A phenylalanine at the very end of the target chain is the landmark of this site, lying in a loop beside a surface of strands. The target is a DUF1830 domain-containing protein from an unclassified Pseudanabaena, possibly just one domain of it, and the binder is a nanobody. All structures and outcomes here are model predictions, untested by experiment.

Target sequence: MSKRCLCQYRNLERSVRVVRAASDKNCYIERSVFPQQYFVFWATRDTTLEVFSSLSAHLLLEDRISCDRLEVGEGDRDVF

Starting nanobody: QVQLQESGGGLVAAGGSLRLSCAASGNISSIFTMGWYRQAPGKERELVASIYRSGDIDYADSVKGRFTISRDNAKNTVYLAMASLKPEDTAVYYCAALVVPEGKPYIIDPNSMDYWGQGTQVTVSS

Modelled complex:
């Protein structure tokens, strides 16, 4: 089984973002992330985080981020 | 389940410098954020500076350019270097930490913390 790692995403934009953590099976979680908030989650490195903006009644895909680019802590040696 | 111990507070003249330390012990592997808050008499507790596991740093506007937060990963210790101190910096300074348990997703507000130290007094005289 693929090893899960601690991941983070921070919304640096001025408007809300909706994020979905997805694997090749199904989306596991969906959350609204307001400006400057973090979404912190455990995922395998090959999990994709999909980032959407909201316009009227639509979600617009803004980015797809591989979770290996979001990993925290495992590469930081003995932090916290 | 995390214990935080502040040190380094005291009396200092305006324009002076001070360095606060906060050592974490206990279940430190779950810590995601550490930081410093302060509370002056009659005021609400306010964020001063925080540092995230990723290395991201937030500062209150009132201390930018004067205060620096840093960490020593090997010692599980976070520091607040305070320079150009002013009488309005007089407050009790609290170390705080946020933990993220394995297995659950979280939305983290930049200002949220789970554990608090006892506080250390900083007094800046004119």

Numbering is sequential along each chain, with no antibody scheme. Initially, the binder's Ile31, Met34, Arg53 and Arg71 gather around target Phe80, while CDR3 pairs its backbone with target Tyr38 and Val40. Every edit is in the binder, and each mutant is built on and compared with the incumbent, the best design so far.

Y52L replaces a CDR2 tyrosine resting against target Tyr38. The score is essentially unchanged, and the starting design stays. Leucine keeps the contact, suggesting that a ring is optional here, although binder Asp58 loses its salt bridge to target Arg10.

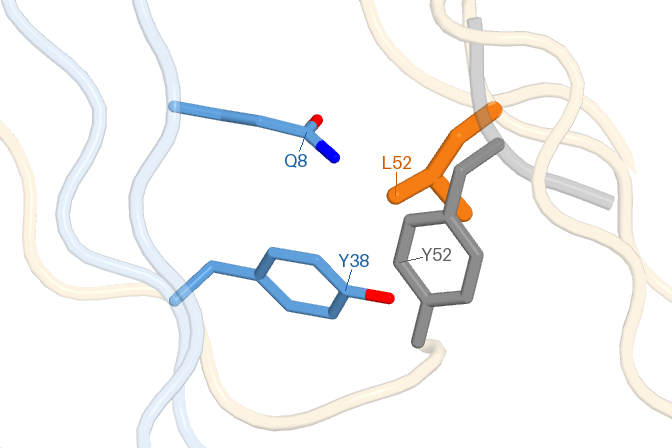
Y52L near target Gln8 and Tyr38, with the old side chain gray, the new one orange and target residues blue. Only one of the repeated predictions is pictured each time, with dashes for its possible hydrogen bonds; a bond that most other predictions lack is treated as absent in the text.

F32Y adds a hydroxyl to a CDR1 ring lying against target Gln8 and Val40. This is predicted to improve binding, and the mutant becomes the incumbent. Tyrosine keeps both contacts, reaches target Leu6 and Val72, and hydrogen-bonds to Gln8. A ring with a polar tip probably suits this mixture of hydrocarbon and amide.

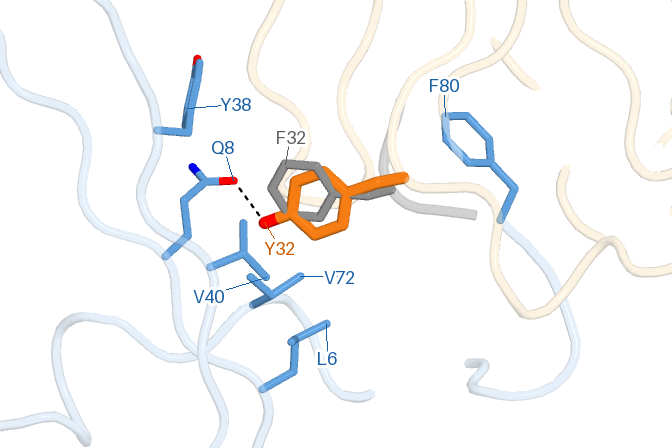
F32Y among target Leu6, Gln8, Val40 and Val72.

I28A/I31G/P101T/I108V changes Ile28, which has no steady contact, Ile31 on target Phe80, Pro101 at the edge of target Trp42, and Ile108 on target Tyr38 and Val40. The modelled interface deteriorates sharply, and no reliable pose emerges. Trimming two contacting isoleucines may remove too much nonpolar surface, but the edits cannot be separated.

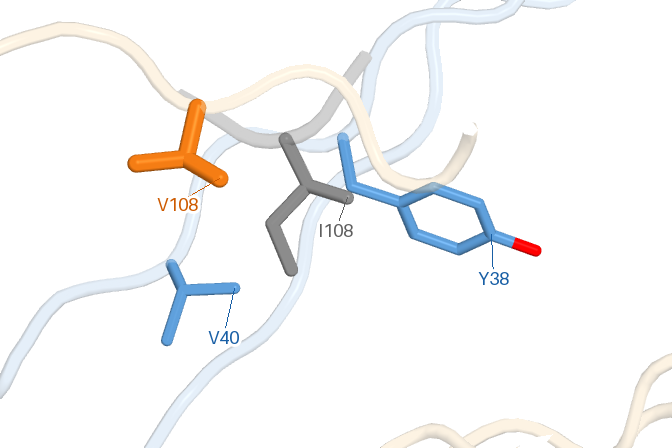
I108V overlaid on the incumbent's pose, beside target Tyr38 and Val40.

Y32I/T33A/Y52F/K104E alters the tyrosines on target Gln8 and Tyr38, along with Thr33, which grazes target Phe80, and Lys104, which grazes target Val40 and Trp42. The mutant is far inferior by the score. Ile32 retains the packing but cannot hydrogen-bond to Gln8, and binder Arg53 leaves target Leu6. Losing the ring and hydroxyl at 32 is a plausible contributor.

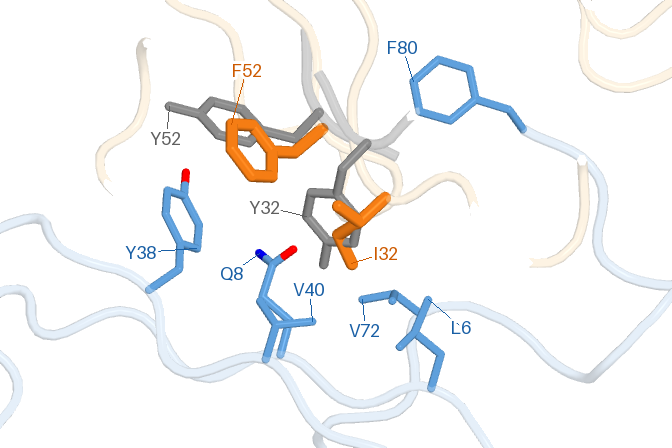
Y32I and Y52F with target Leu6, Gln8, Tyr38 and Val40.

T33V/Y52F/K104E revisits three of those positions, near target Phe80, Tyr38 and Trp42 respectively. The modelled interaction gets stronger, and all three edits are carried forward. Their own contacts hardly change and do not explain the gain, though binder Asp109 now hydrogen-bonds to target Gln37. Since the previous mutant shares Y52F/K104E, the gap between the two arises at 32, 33 or both.

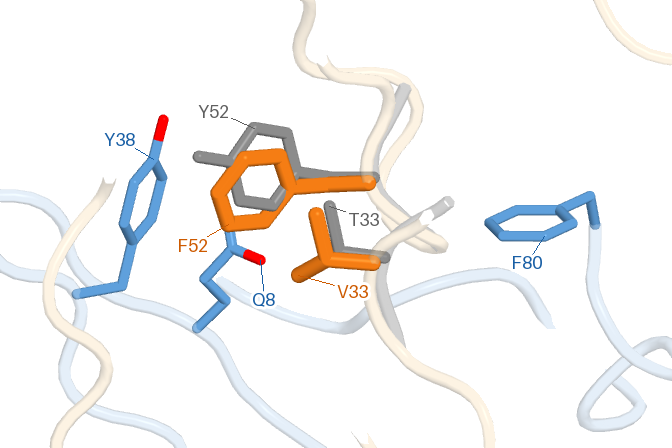
Y52F and T33V with target Gln8, Tyr38 and Phe80.

V100F/E102L/G103K rewrites the CDR3 stretch by target Trp42, which Glu102 lies against and the other two only brush. The mutant is predicted to bind much worse and cannot be placed with confidence. Added bulk or the loss of a flexible glycine may disturb the loop.

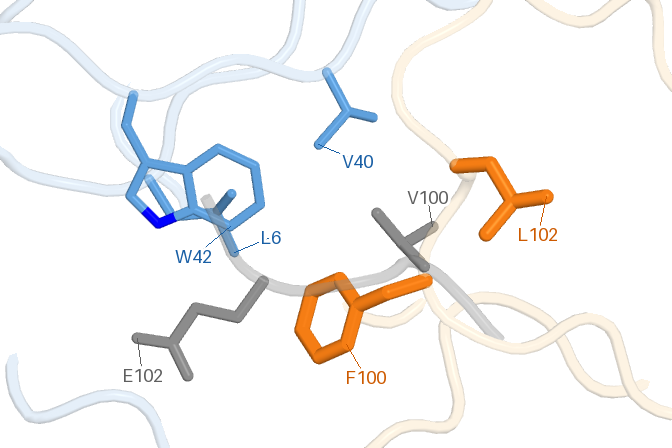
V100F and E102L overlaid on the incumbent's pose, near target Leu6, Val40 and Trp42.

V99T puts a hydroxyl on a CDR3 residue with no lasting target contact. Predicted binding holds level, and the incumbent stays. Threonine has much the same shape as valine and likewise makes no steady contact.

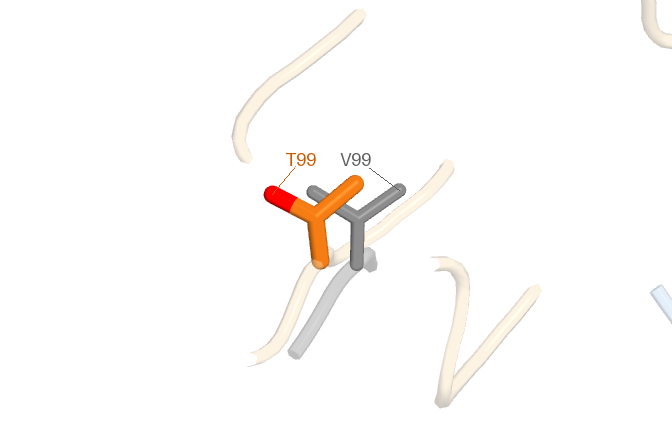
V99T, with no target residue close enough to draw.

Y32F/V33I/S54N changes Tyr32 and Ser54, both hydrogen-bonded to target Gln8, and enlarges Val33 near target Phe80. The modelled interaction gets much weaker, leaving no dependable pose. Phe32 was tolerated in the starting design, so its missing hydroxyl is probably only part of the story; disturbing both partners of Gln8, or crowding position 33, may add to it.

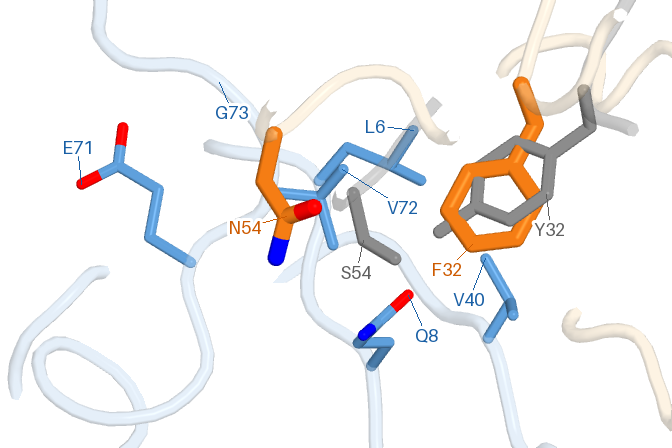
Y32F and S54N near target Leu6, Gln8, Val40 and Val72.

P105A removes a CDR3 proline that sits against target Ile29, Arg31 and Phe39. This is predicted to impair binding. Alanine touches Phe39 and Phe41 of the target but gives up Ile29 and Arg31. In this loop, the proline probably supplies both packing surface and stiffness.

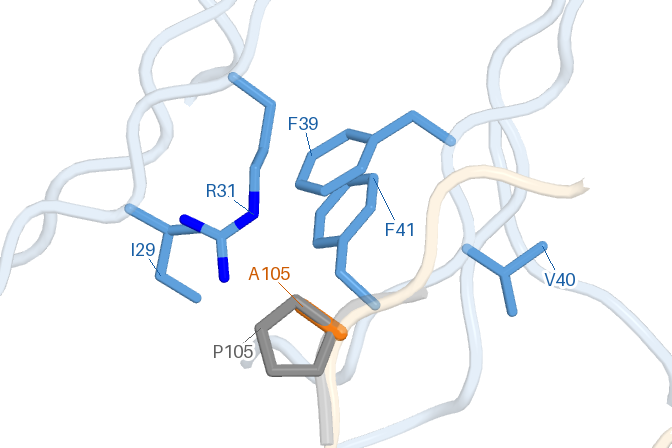
P105A among target Ile29, Arg31, Phe39 and Phe41.

F52N/D58R/P105T replaces the ring on target Tyr38, the aspartate paired with target Arg10, and that same proline. The score falls steeply, and the model finds no convincing arrangement. Arg58 would face a like charge and Asn52 offers little nonpolar surface, though neither is tested alone.

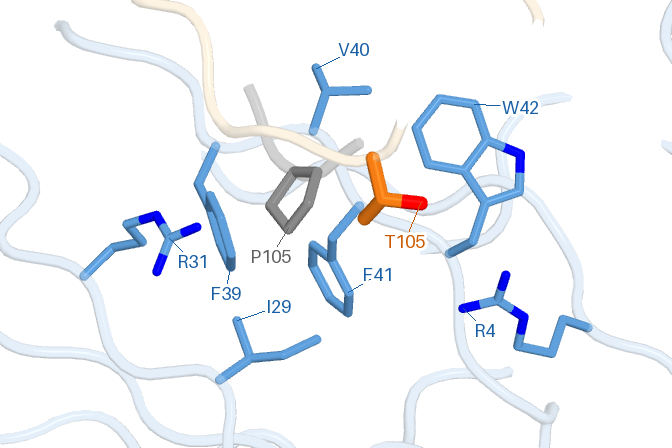
P105T overlaid on the incumbent's pose, near target Ile29, Arg31 and Phe39.

R53I/E102R/D109N changes three charged residues: Arg53 on target Leu6 and Phe80, Glu102 on target Trp42, and Asp109 bonded to target Gln37. The modelled interaction is about as strong as before, and the edits are set aside. Ile53 keeps Phe80, Arg102 keeps Trp42, and Asn109 keeps the hydrogen bond. These contacts seem to depend little on charge.

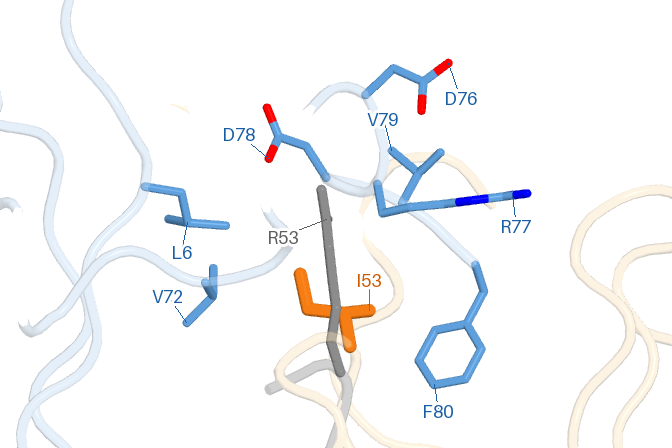
R53I with target Leu6, Val72, Val79 and Phe80.

P105G strips away the side chain lying on target Ile29, Arg31 and Phe39. The modelled interface deteriorates. Glycine only skims the surface, and binder Asp109 and Pro110 lose their contacts too, consistent with a looser loop.

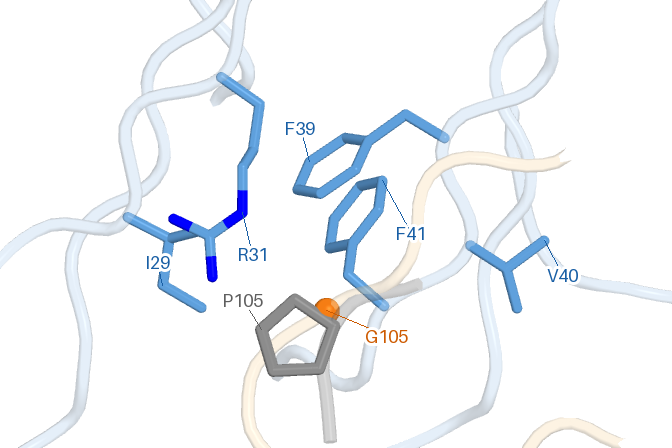
P105G beside target Ile29, Arg31, Phe39 and Phe41.

Y32N puts a small amide in place of the ring that contacts target Gln8 and Val40. Predicted binding is greatly impaired, with no trustworthy pose. Asparagine can form hydrogen bonds but presumably lacks the reach and surface to fill this spot.

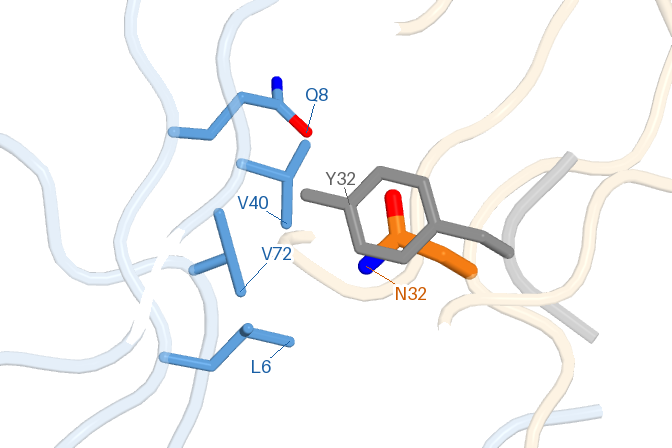
Y32N among target Leu6, Gln8, Val40 and Val72.

V33F enlarges a CDR1 residue on the fringe of target Phe80. By the score, this mutant is far inferior. The ring gains no real contact, while hydrogen bonds from binder Ser54 to target Gln8 and from binder Asp109 to target Gln37 disappear. Its bulk may displace the neighbouring loops.

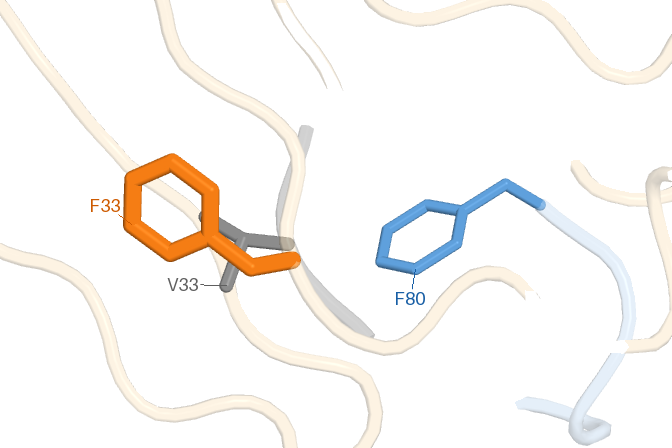
V33F near target Phe80.

D58S removes the CDR2 charge paired with target Arg10. Predicted binding barely moves, so Asp58 stays. Serine makes no steady contact, while binder Asp56 regains a hydrogen bond to target Tyr38. The salt bridge appears dispensable, perhaps because water competes for it.

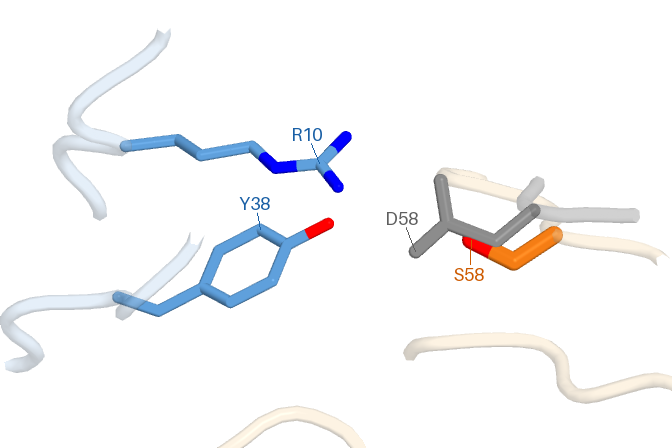
D58S near target Arg10 and Tyr38.

D109Q lengthens and neutralizes the CDR3 side chain bonded to target Gln37. The mutant scores about level with the incumbent and is not kept. Glutamine merely brushes Gln37, so that hydrogen bond seems to contribute little.

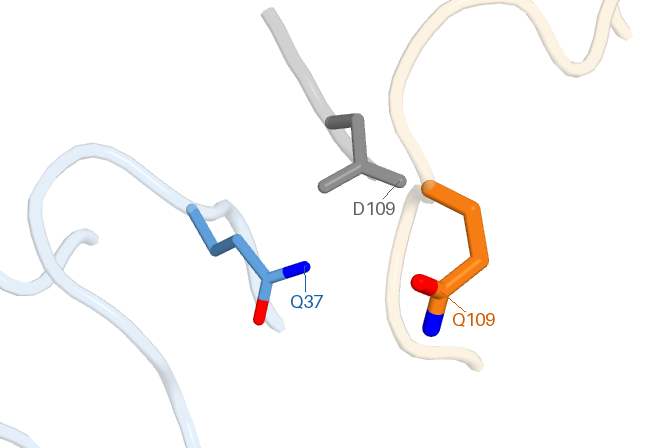
D109Q beside target Gln37.

F52L exchanges the ring on target Tyr38 for a branched chain. The modelled interface is neither better nor worse, and Phe52 remains. Leucine again covers Tyr38, suggesting that nonpolar contact is enough.

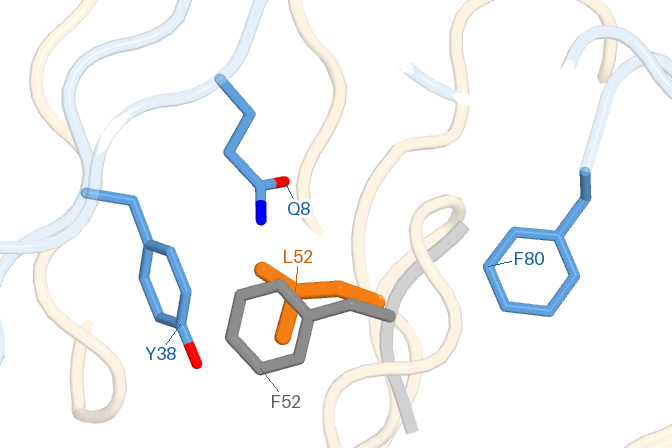
F52L with target Gln8, Tyr38 and Phe80.

M34V/Y106W/I108Q changes Met34 on target Phe80 and the two CDR3 residues whose backbones pair with target Val40 and Tyr38. The mutant is predicted to bind far worse, and its position becomes uncertain. Backbone bonds could in principle survive these swaps, so lost packing at 34 or 108, or crowding at 106, may be responsible.

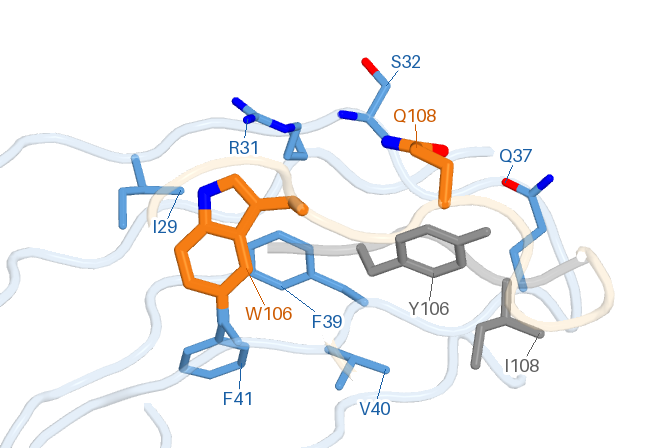
Y106W and I108Q near target Gln37, Phe39, Val40 and Phe41.

I28V/V100I/P101S/P105A alters the noncontacting Ile28, Val100 and Pro101 at the margin of target Trp42, and Pro105 on target Ile29, Arg31 and Phe39. The modelled interface improves, and this mutant becomes the incumbent. Ile100 reaches target Leu6, Ala105 lies on target Phe39 and Phe41, and binder Tyr32 recovers target Val72. P105A alone was unfavorable, so the other edits apparently outweigh its cost or change its setting, although none can be credited individually.

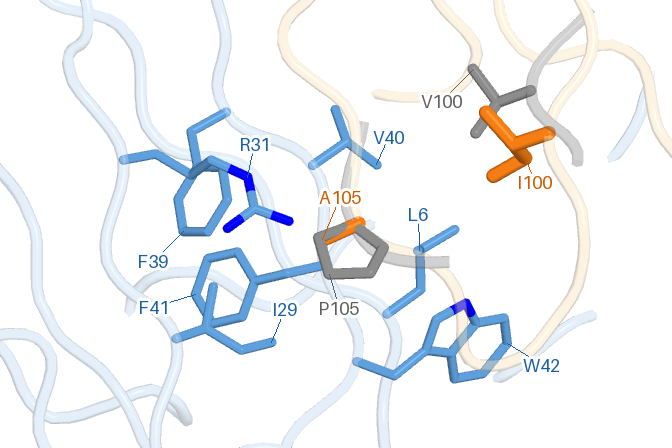
P105A and V100I with target Leu6, Phe39, Phe41 and Trp42.

That mutant is the best overall. It carries I28V/F32Y/T33V/Y52F/V100I/P101S/K104E/P105A, has a confidently modelled interface, and is predicted to bind far better than the start.

Final nanobody: QVQLQESGGGLVAAGGSLRLSCAASGNVSSIYVMGWYRQAPGKERELVASIFRSGDIDYADSVKGRFTISRDNAKNTVYLAMASLKPEDTAVYYCAALVISEGEAYIIDPNSMDYWGQGTQVTVSS

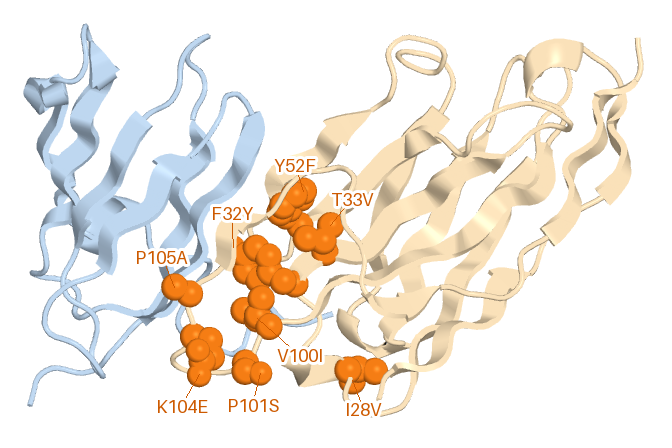
The final complex, with the target pale blue, the binder pale orange and side chains that differ from the start as orange spheres.

The predictions favor, most clearly, tyrosine at binder position 32, covering target Leu6, Val40 and Val72 while bonding to Gln8. They favor a compact residue such as valine at 33 and a hydrophobic one, aromatic or leucine, at 52 against target Tyr38. The best models also keep binder Ile31 and Met34 around target Phe80, Ser54 on target Gln8, and the backbone pairing of Tyr106 and Ile108 with the target strand, although these positions are only edited in combinations. Position 105 depends on context: proline is preferred among single edits, while alanine succeeds in a set that includes Ile100.

The charges at binder positions 53, 58, 102 and 109 appear negotiable. The predictions argue against a small polar residue at 32, a bulky ring at 33 and glycine at 105, and more tentatively against trimming the nonpolar side chains that meet target Phe80 and Val40.